Client: The surface this antibody covers is a run of helices on the DUSAM domain-containing protein from Archangiaceae. I want to learn what makes a binder better there, one change at a time. Here are the chains.

Target sequence: MDDRQQLAALALRVQQGYALELADDLRALLRRTAPTAALSEAETEEALKNPEGAEALMGMILSRFREAQSRFLHSMYRMTSLRDAGDLEGARQQMRDVLAVELVPQYRRMAEEQLRGLDGPAPES

Starting antibody, heavy and light variable domains: VH: QVQLVQSGAEVKKPGASVKVSCKASGYTFTDYILHWVRQAPGQRPEWMGWIIPEDGVTKYSQKFQDRVNLTRDTSASTVFMELINLRFEDTAIYYCIRADDAGPWGQGTLVTVSS VL: EIVLTQSPLSLPVTLGQPASISCRSSQDLTPNSFLNYLNWFQQRPGQSPRRLIYKISNRASGVPDRFSGSGSGTDFTLRISRVEAEDIGVYYCMQDMQTILTFGQGTRLEIK

The two are predicted to dock like this:
Amino acid sequence: MDDRQQLAALALRVQQGYALELADDLRALLRRTAPTAALSEAETEEALKNPEGAEALMGMILSRFREAQSRFLHSMYRMTSLRDAGDLEGARQQMRDVLAVELVPQYRRMAEEQLRGLDGPAPES
Amino acid sequence: QVQLVQSGAEVKKPGASVKVSCKASGYTFTDYILHWVRQAPGQRPEWMGWIIPEDGVTKYSQKFQDRVNLTRDTSASTVFMELINLRFEDTAIYYCIRADDAGPWGQGTLVTVSS
Amino acid sequence: EIVLTQSPLSLPVTLGQPASISCRSSQDLTPNSFLNYLNWFQQRPGQSPRRLIYKISNRASGVPDRFSGSGSGTDFTLRISRVEAEDIGVYYCMQDMQTILTFGQGTRLEIK
């Protein structure tokens, strides 16, 4: 199970009433995942001072990924619809709109790759 | 937790239409695209189209574009698939699928076209 | 347009033995290191399909670790390290590249 899956599973258990235990393995998990959600080391260490802060950090990491995924997925689907209708500039704009607001590095790179694909050679079929 | 619950089985005559619902729960309805596929007996699933619940934008398979209509009711967190001018070969189980990495799936709705 | 070809289409196995299922795509499903468009589903008799593996190698929640996925480019494999009775059913590969879904033919896993 990857780090984000582990974090999501833990968040679900906490939502179900399990008390969050701020042990060394949770601290390590949060330190590994926070920067992938564009959170700074300083923000991470401040949150890790107590269990309430760690729970809030966990929620913020997961929320940023959920929002990034939703934003990218919607723009991806709209882009393909516009491209198929012959509106290449509208299709490009979908990815530019992602890049205008997205902080999560993985999703920024994905949007850049889609935009590059629209500017490349015409697809063969 | 995340659930897609579909309407019940339908028996229809050739030439009729059917409207299948898919109610979403356990997540923010407008955050994810929904696909529709069908699976005829003994065959692989076949893609019919998708809808973006946020604004109602759709895309349809070329095979079905003249007969399928996807709509949604955001206040009810529900997507609808309507298939018109039914034929015997439309007998299948129809599924809604949340688009992110192809899951989860609804429980399926059997539509039987019989004279 | 993207065609997925599974082999074998029928796979009789003995309980406790490993099983492998191949899926070949007509197009590269891994055009970069971030976008991996190959997924695996299990359909038990009389049930709706359930996600097993997404993005080539990620197990879905609740899927036992005896299931694993691998591959790149156009060639992908689902492996069950030790087949159990509950694993009977049909296994499909599926691609979602460019928002259109296509499925392999399915592989029927049966107990000898």

What does the antibody touch?

Consultant: The structures and rankings I describe are all computed, and no experiment has checked them. Residues are numbered straight along each chain as shown, not by an antibody scheme.

The heavy chain covers target Leu73, His74 and Tyr77 with nonpolar and aromatic side chains, including heavy Ile33 and Trp50. Around that patch, acidic heavy Glu54 and Asp55 pair with target Arg78, and heavy Lys59 pairs with target Asp84. The light chain sits over target Met110 and Glu113, and also reaches Thr80.

Client: Start with two edits made together: heavy Ile33 to Phe in CDR-H1 and heavy Ile52 to Tyr in CDR-H2. Does the added aromatic bulk help?

Consultant: The pair scores far below the starting design, which remains the current lead. In the lead, Ile33 lies against target Leu73, His74 and Tyr77, while Ile52 lies against Tyr77 and Arg78. The variant has no reliably predicted placement, so no new contacts can be read. Both new side chains are larger, and crowding may be the trouble, but the pair can't show which edit matters.

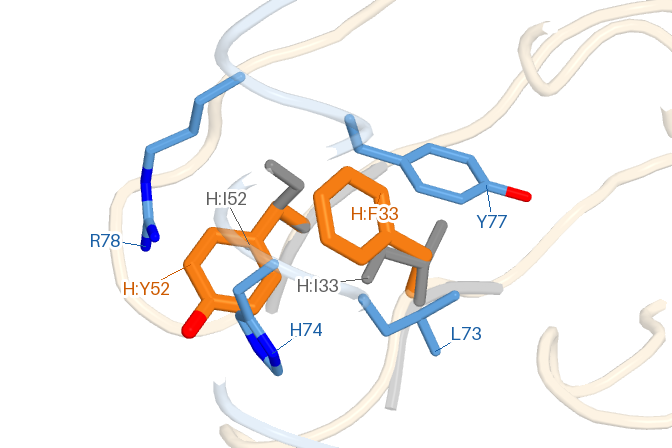
Heavy Ile33 to Phe and heavy Ile52 to Tyr, laid onto the earlier design's pose, with the old side chains gray, the new ones orange and target residues Leu73, His74, Tyr77 and Arg78 blue. These views use one predicted model apiece and draw its polar contacts as dashes; the text counts only contacts that most of the models share.

Client: What about a gentler change at the same place, heavy Ile33 to Leu, combined with heavy Thr58 to Ser in CDR-H2?

Consultant: This variant is also far inferior by the score, and the lead stands. Ile33 has the same three target neighbors as before, and Thr58 makes only slight contact with target Ser81. Again the predicted placement is too uncertain to compare contacts. Leu is about as large and as nonpolar as Ile, so neither property explains the drop, and the two edits can't be separated.

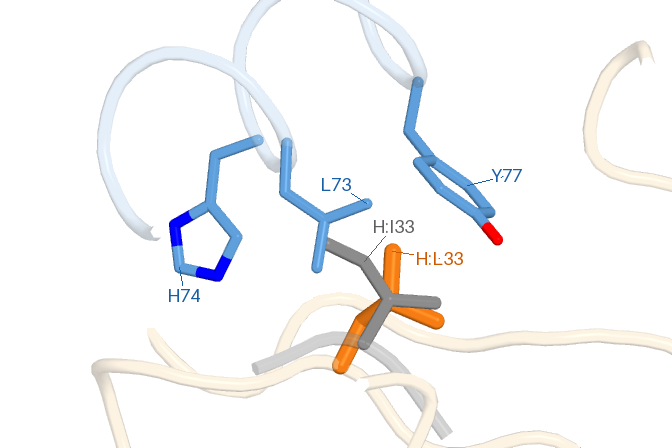
Heavy Ile33 to Leu, with target residues Leu73, His74 and Tyr77.

Client: Moving to the light chain, consider light Asn32 to Asp in CDR-L1, on its own.

Consultant: That edit is predicted to be deleterious, so Asn32 stays. Asn32 hydrogen-bonds to target Glu113, whereas Asp32 holds no lasting contact with the target. A likely reason is charge: Asp and Glu are both negative and should repel each other.

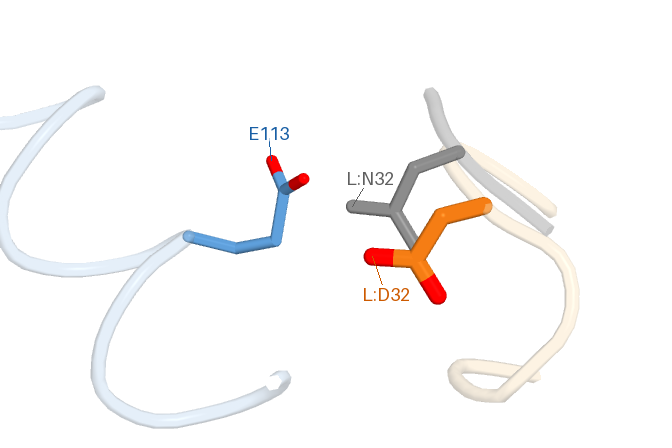
Light Asn32 to Asp, with target residue Glu113.

Client: Suppose light Asn32 becomes Gly instead, and heavy Lys59 in CDR-H2 becomes Arg in the same variant.

Consultant: Together they rank far higher, and both edits join the current lead. Arg59 keeps the salt bridge that Lys59 made with target Asp84 and adds a hydrogen bond to target Thr80, despite sitting near the like-charged Arg83. Gly32 only grazes Glu113, but the backbone of neighboring light Ser33 now hydrogen-bonds to that residue. Heavy Tyr32 also gains a hydrogen bond to target Gln69 and contact with Leu73, while heavy Ile52 gives up Tyr77. Arg's extra hydrogen-bonding capacity may contribute, but the gain belongs to the pair.

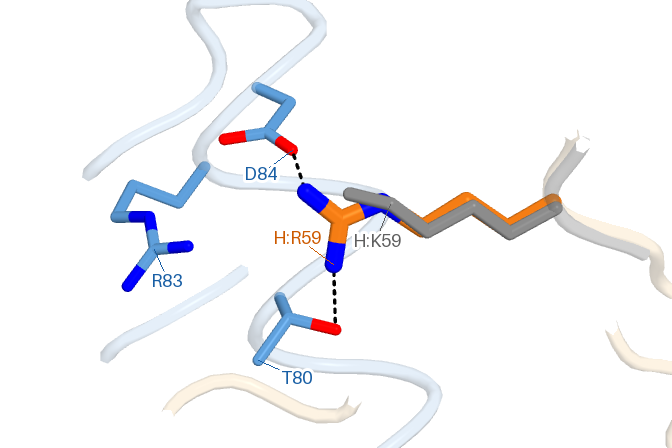
Heavy Lys59 to Arg, with target residues Thr80, Arg83 and Asp84.

Client: With those two in place, try light Gln98 to Asp in CDR-L3. Would a negative charge pay off there?

Consultant: It is predicted to be neutral, and the lead is unchanged. Gln98 has only light contact with target Thr80 and Arg83, while Asp98 forms a salt bridge with Arg83, as opposite charges would. Elsewhere, heavy Ile52 regains Tyr77, but heavy Tyr32 loses both Gln69 and Leu73. Those losses may offset the new salt bridge.

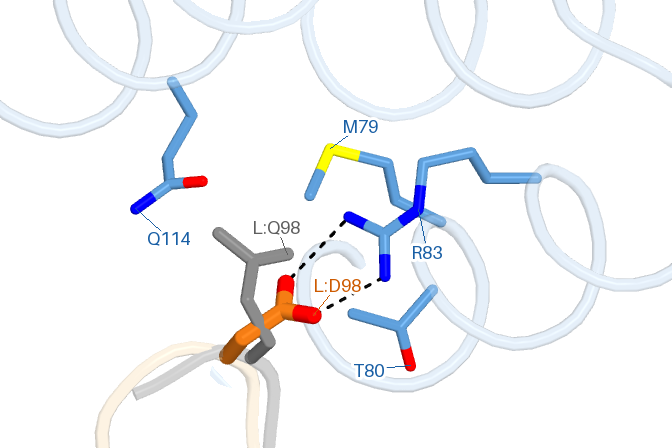
Light Gln98 to Asp, with target residues Met79, Thr80, Arg83 and Gln114.

Client: Back to heavy Ile33, this time to Tyr, together with heavy Glu54 to Gln in CDR-H2.

Consultant: The combination is computed to be strongly unfavorable, and neither edit is kept. In the lead, Ile33 covers Leu73, His74 and Tyr77, and Glu54 touches His74 while pairing with Arg78. The variant's placement can't be trusted, so its contacts are unknown. Gln has no charge to offer Arg78, which may hurt, but the change at position 33 could equally be responsible.

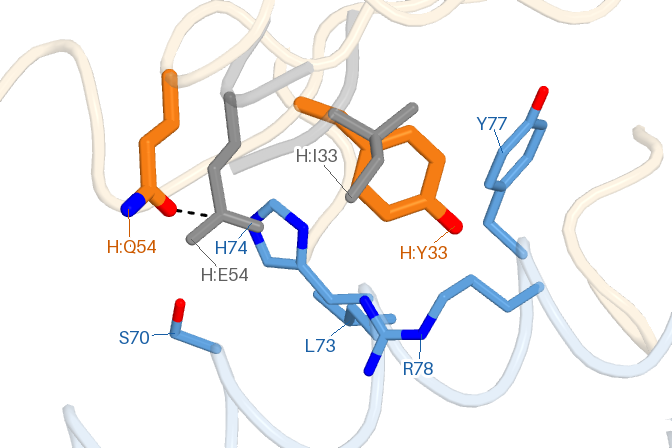
Heavy Ile33 to Tyr and heavy Glu54 to Gln, with target residues Ser70, Leu73, His74, Tyr77 and Arg78.

Client: And heavy Ile33 to Asn, with nothing else altered?

Consultant: Asn33 scores below the lead, so Ile33 remains. This time the contacts are visible: Asn33 still touches Leu73 and Tyr77 but loses His74. Neighbors respond, with heavy Ile52 reaching His74 and Tyr77 and heavy Glu54 hydrogen-bonding to His74, yet the ranking still falls. The probable cause is polarity, since Asn is a poorer partner than Ile for a largely nonpolar patch.

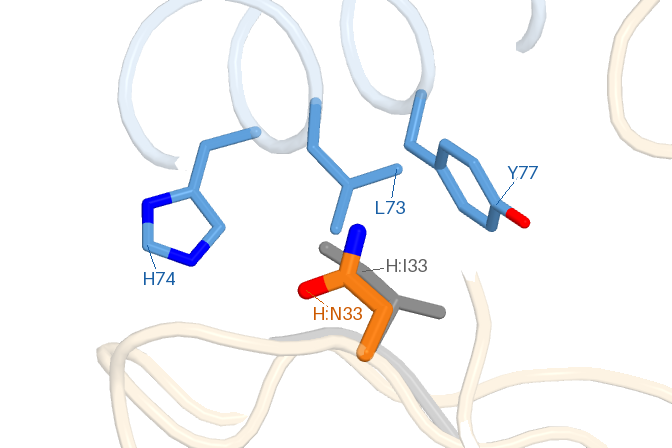
Heavy Ile33 to Asn, with target residues Leu73, His74 and Tyr77.

Client: Return to light Gln98 and make it Asn, a shorter side chain with the same amide group.

Consultant: Asn98 is superior by the score and enters the current lead, beside heavy Arg59 and light Gly32. Where Gln98 made only slight contact with Thr80 and Arg83, Asn98 hydrogen-bonds to Arg83. The shorter amide probably suits this spot better, and it brings no charge.

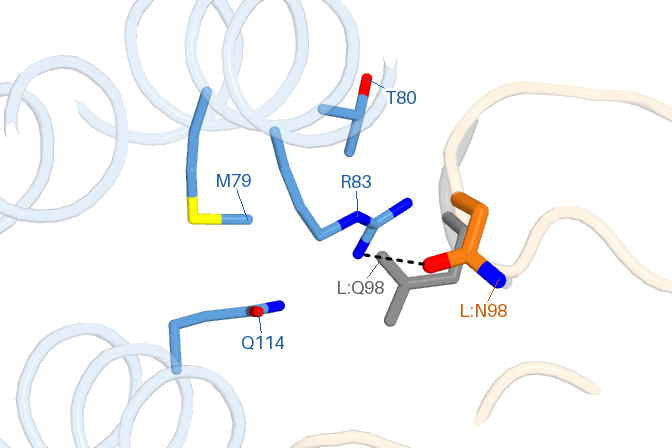
Light Gln98 to Asn, with target residues Met79, Thr80, Arg83 and Gln114.

Client: Next, heavy Asp55 to Tyr in CDR-H2, with light Gly32 to Ser alongside it.

Consultant: This variant ranks far lower, and the lead keeps Asp55 and Gly32. Asp55 forms a salt bridge with Arg78. In the variant the whole antibody sits differently: Tyr55 lies against target Phe72 and Met110 and hydrogen-bonds to Met110's backbone, Glu113 and Gln114. Ser32 has no lasting target contact. So Tyr55 finds many partners and the design still drops, perhaps partly because Tyr can't supply the negative charge that Arg78 favors. The shifted pose and the second edit leave the cause open.

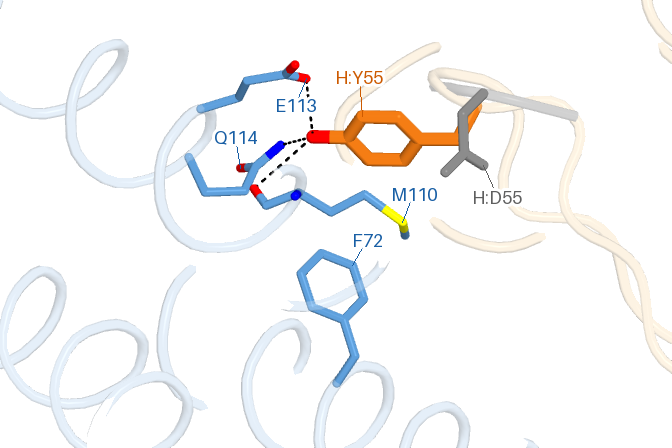
Heavy Asp55 to Tyr, with the old binder laid onto the new pose and target residues Phe72, Met110, Glu113 and Gln114.

Client: Now heavy Tyr32 to Glu in CDR-H1, alone.

Consultant: Glu32 is predicted to be deleterious, and Tyr32 is retained. Tyr32 lies against Gln69 and Leu73 and hydrogen-bonds to Gln69, while Glu32 just brushes His74. Heavy Ala99 and Asp100 also lose contact with Leu73, and light Leu35 loses Gln114. A charged side chain is likely a poor substitute for an aromatic ring beside nonpolar Leu73.

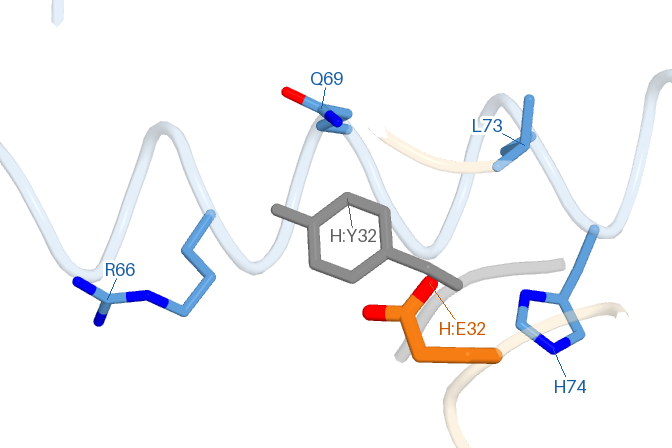
Heavy Tyr32 to Glu, with target residues Arg66, Gln69, Leu73 and His74.

Client: Take heavy Asp55 again, now to Met, with no second edit.

Consultant: Met55 falls far below the lead, so Asp55 stays. Its salt bridge with Arg78 is the only contact listed for it in the lead, and the variant has no dependable placement to compare. Met is uncharged and can't form that salt bridge, which plausibly accounts for much of the loss.

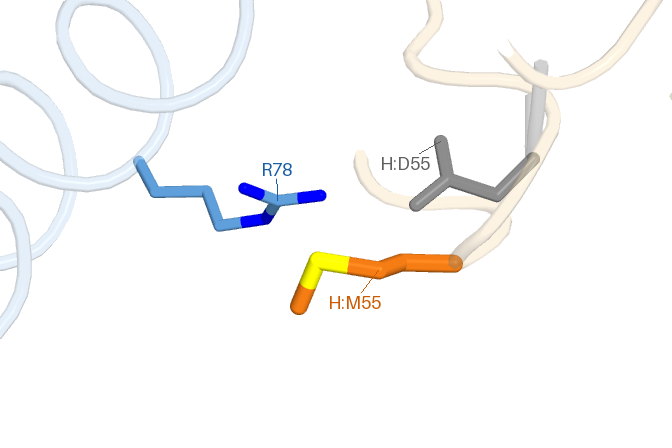
Heavy Asp55 to Met, with target residue Arg78.

Client: What happens with heavy Thr30 to Leu in CDR-H1?

Consultant: Essentially nothing: it ranks level with the lead and isn't carried forward. Residue 30 hydrogen-bonds to target His74 through its backbone before and after the edit. That probably explains the tolerance, since the side chain isn't making the bond. The backbone of light Arg59 also gains a hydrogen bond to target Gln5, without a clear benefit.

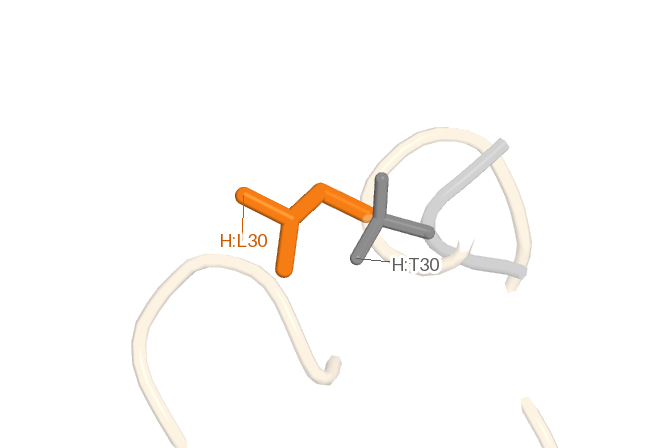
Heavy Thr30 to Leu, with no target residue close enough to be drawn.

Client: Consider another pair: heavy Asp100 to His in CDR-H3 and light Phe34 to Arg in CDR-L1.

Consultant: The pair is far inferior by the score, and both original residues remain. Asp100 hydrogen-bonds to Gln69 and touches Leu73, while Phe34 lies against target Gln106, Arg109 and Met110. No trustworthy pose shows what replaces those contacts. Arg34 would bring positive charge toward Arg109, a possible source of repulsion, but the pair doesn't reveal either edit's share.

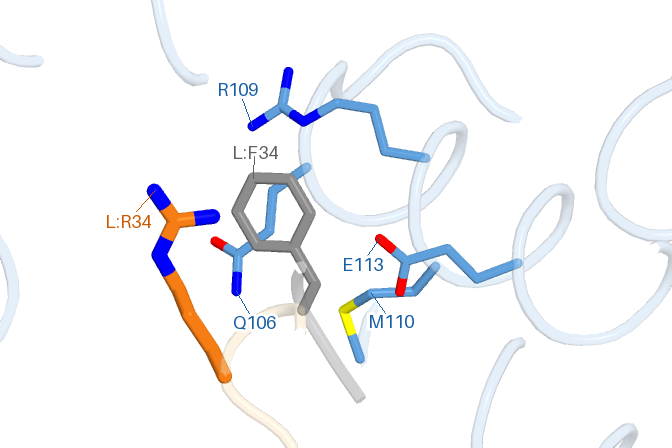
Light Phe34 to Arg, with target residues Gln106, Arg109, Met110 and Glu113.

Client: How does light Leu35 to Ile in CDR-L1 fare?

Consultant: It scores below the lead, so Leu35 is kept. Leu35 touches Met110, Glu113 and Gln114, and Ile35 loses Gln114. Heavy Ile52 gains Tyr77, but the hydrogen bonds from heavy Tyr32 to Gln69 and light Asn98 to Arg83 disappear. Ile matches Leu in size and polarity, so a difference in shape may matter.

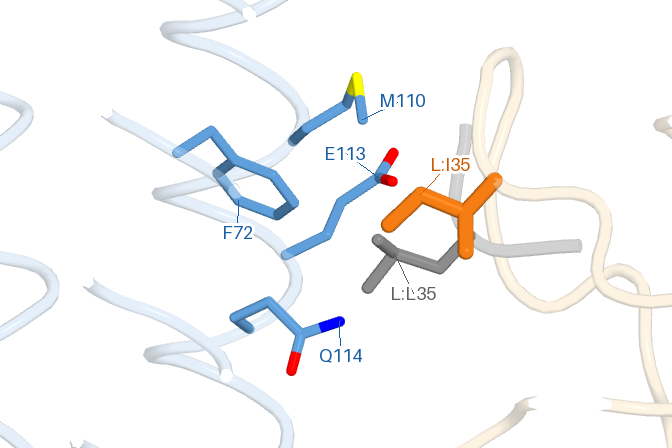
Light Leu35 to Ile, with target residues Phe72, Met110, Glu113 and Gln114.

Client: And light Leu35 to Arg, paired with heavy Ile52 to Glu?

Consultant: That variant is computed to be highly unfavorable, and the lead holds. Ile52 touches Arg78, and Leu35 has the three neighbors just described. With no settled placement, the new contacts are unknown. Arg35 would put a charge beside nonpolar Met110, a plausible problem, though Glu52 could also be at fault.

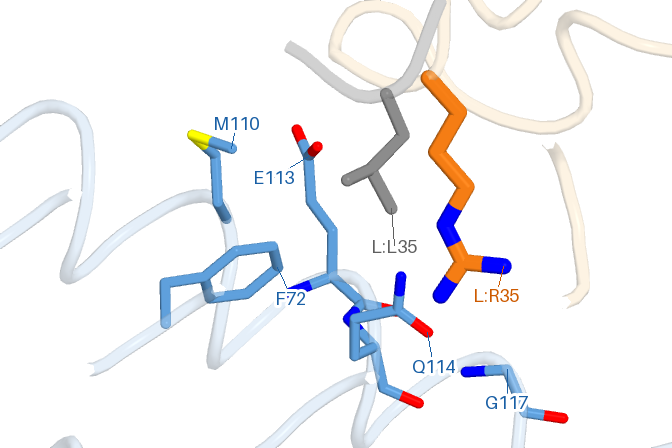
Light Leu35 to Arg, laid onto the earlier design's pose, with target residues Phe72, Met110, Glu113, Gln114 and Gly117.

Client: Which design stands at the end?

Consultant: The best is the lead carrying heavy Lys59 to Arg, light Asn32 to Gly and light Gln98 to Asn. It is predicted to rank far above the starting design.

Final antibody, heavy and light variable domains: VH: QVQLVQSGAEVKKPGASVKVSCKASGYTFTDYILHWVRQAPGQRPEWMGWIIPEDGVTRYSQKFQDRVNLTRDTSASTVFMELINLRFEDTAIYYCIRADDAGPWGQGTLVTVSS VL: EIVLTQSPLSLPVTLGQPASISCRSSQDLTPGSFLNYLNWFQQRPGQSPRRLIYKISNRASGVPDRFSGSGSGTDFTLRISRVEAEDIGVYYCMQDMNTILTFGQGTRLEIK

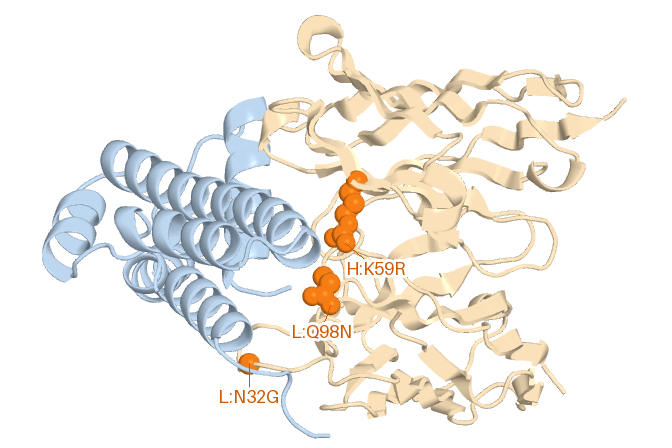
The whole final complex, with the target pale blue, the binder pale orange and the side chains that differ from the start shown as orange spheres.

Client: So what does this target want from a binder?

Consultant: The predictions favor a nonpolar side chain at heavy 33, against Leu73, His74 and Tyr77. Ile outranks every replacement there, though only Asn was tried alone. They also favor an aromatic residue at heavy 32 over an acidic one, although the neutral Asp98 variant lost Tyr32's contacts without dropping.

Heavy 55 calls for a negative charge facing Arg78: Met alone does badly, as does Tyr in a pair. Heavy 59 suits a positive charge facing Asp84. Lys and Arg both provide it, and Arg's advantage is unproven because it arrived with Gly32.

On the light chain, Asn is the best of three residues tried at 98, near Arg83. Leu is preferred at 35, beside Met110, and Phe34 is worth keeping, on weaker evidence. Avoid an acid at light 32, close to Glu113. Heavy 30 looks tolerant, since its backbone makes the contact.

More broadly, avoid putting polar or charged groups against the nonpolar patches, and don't count contacts alone: Tyr55 gained several and still ranked far lower.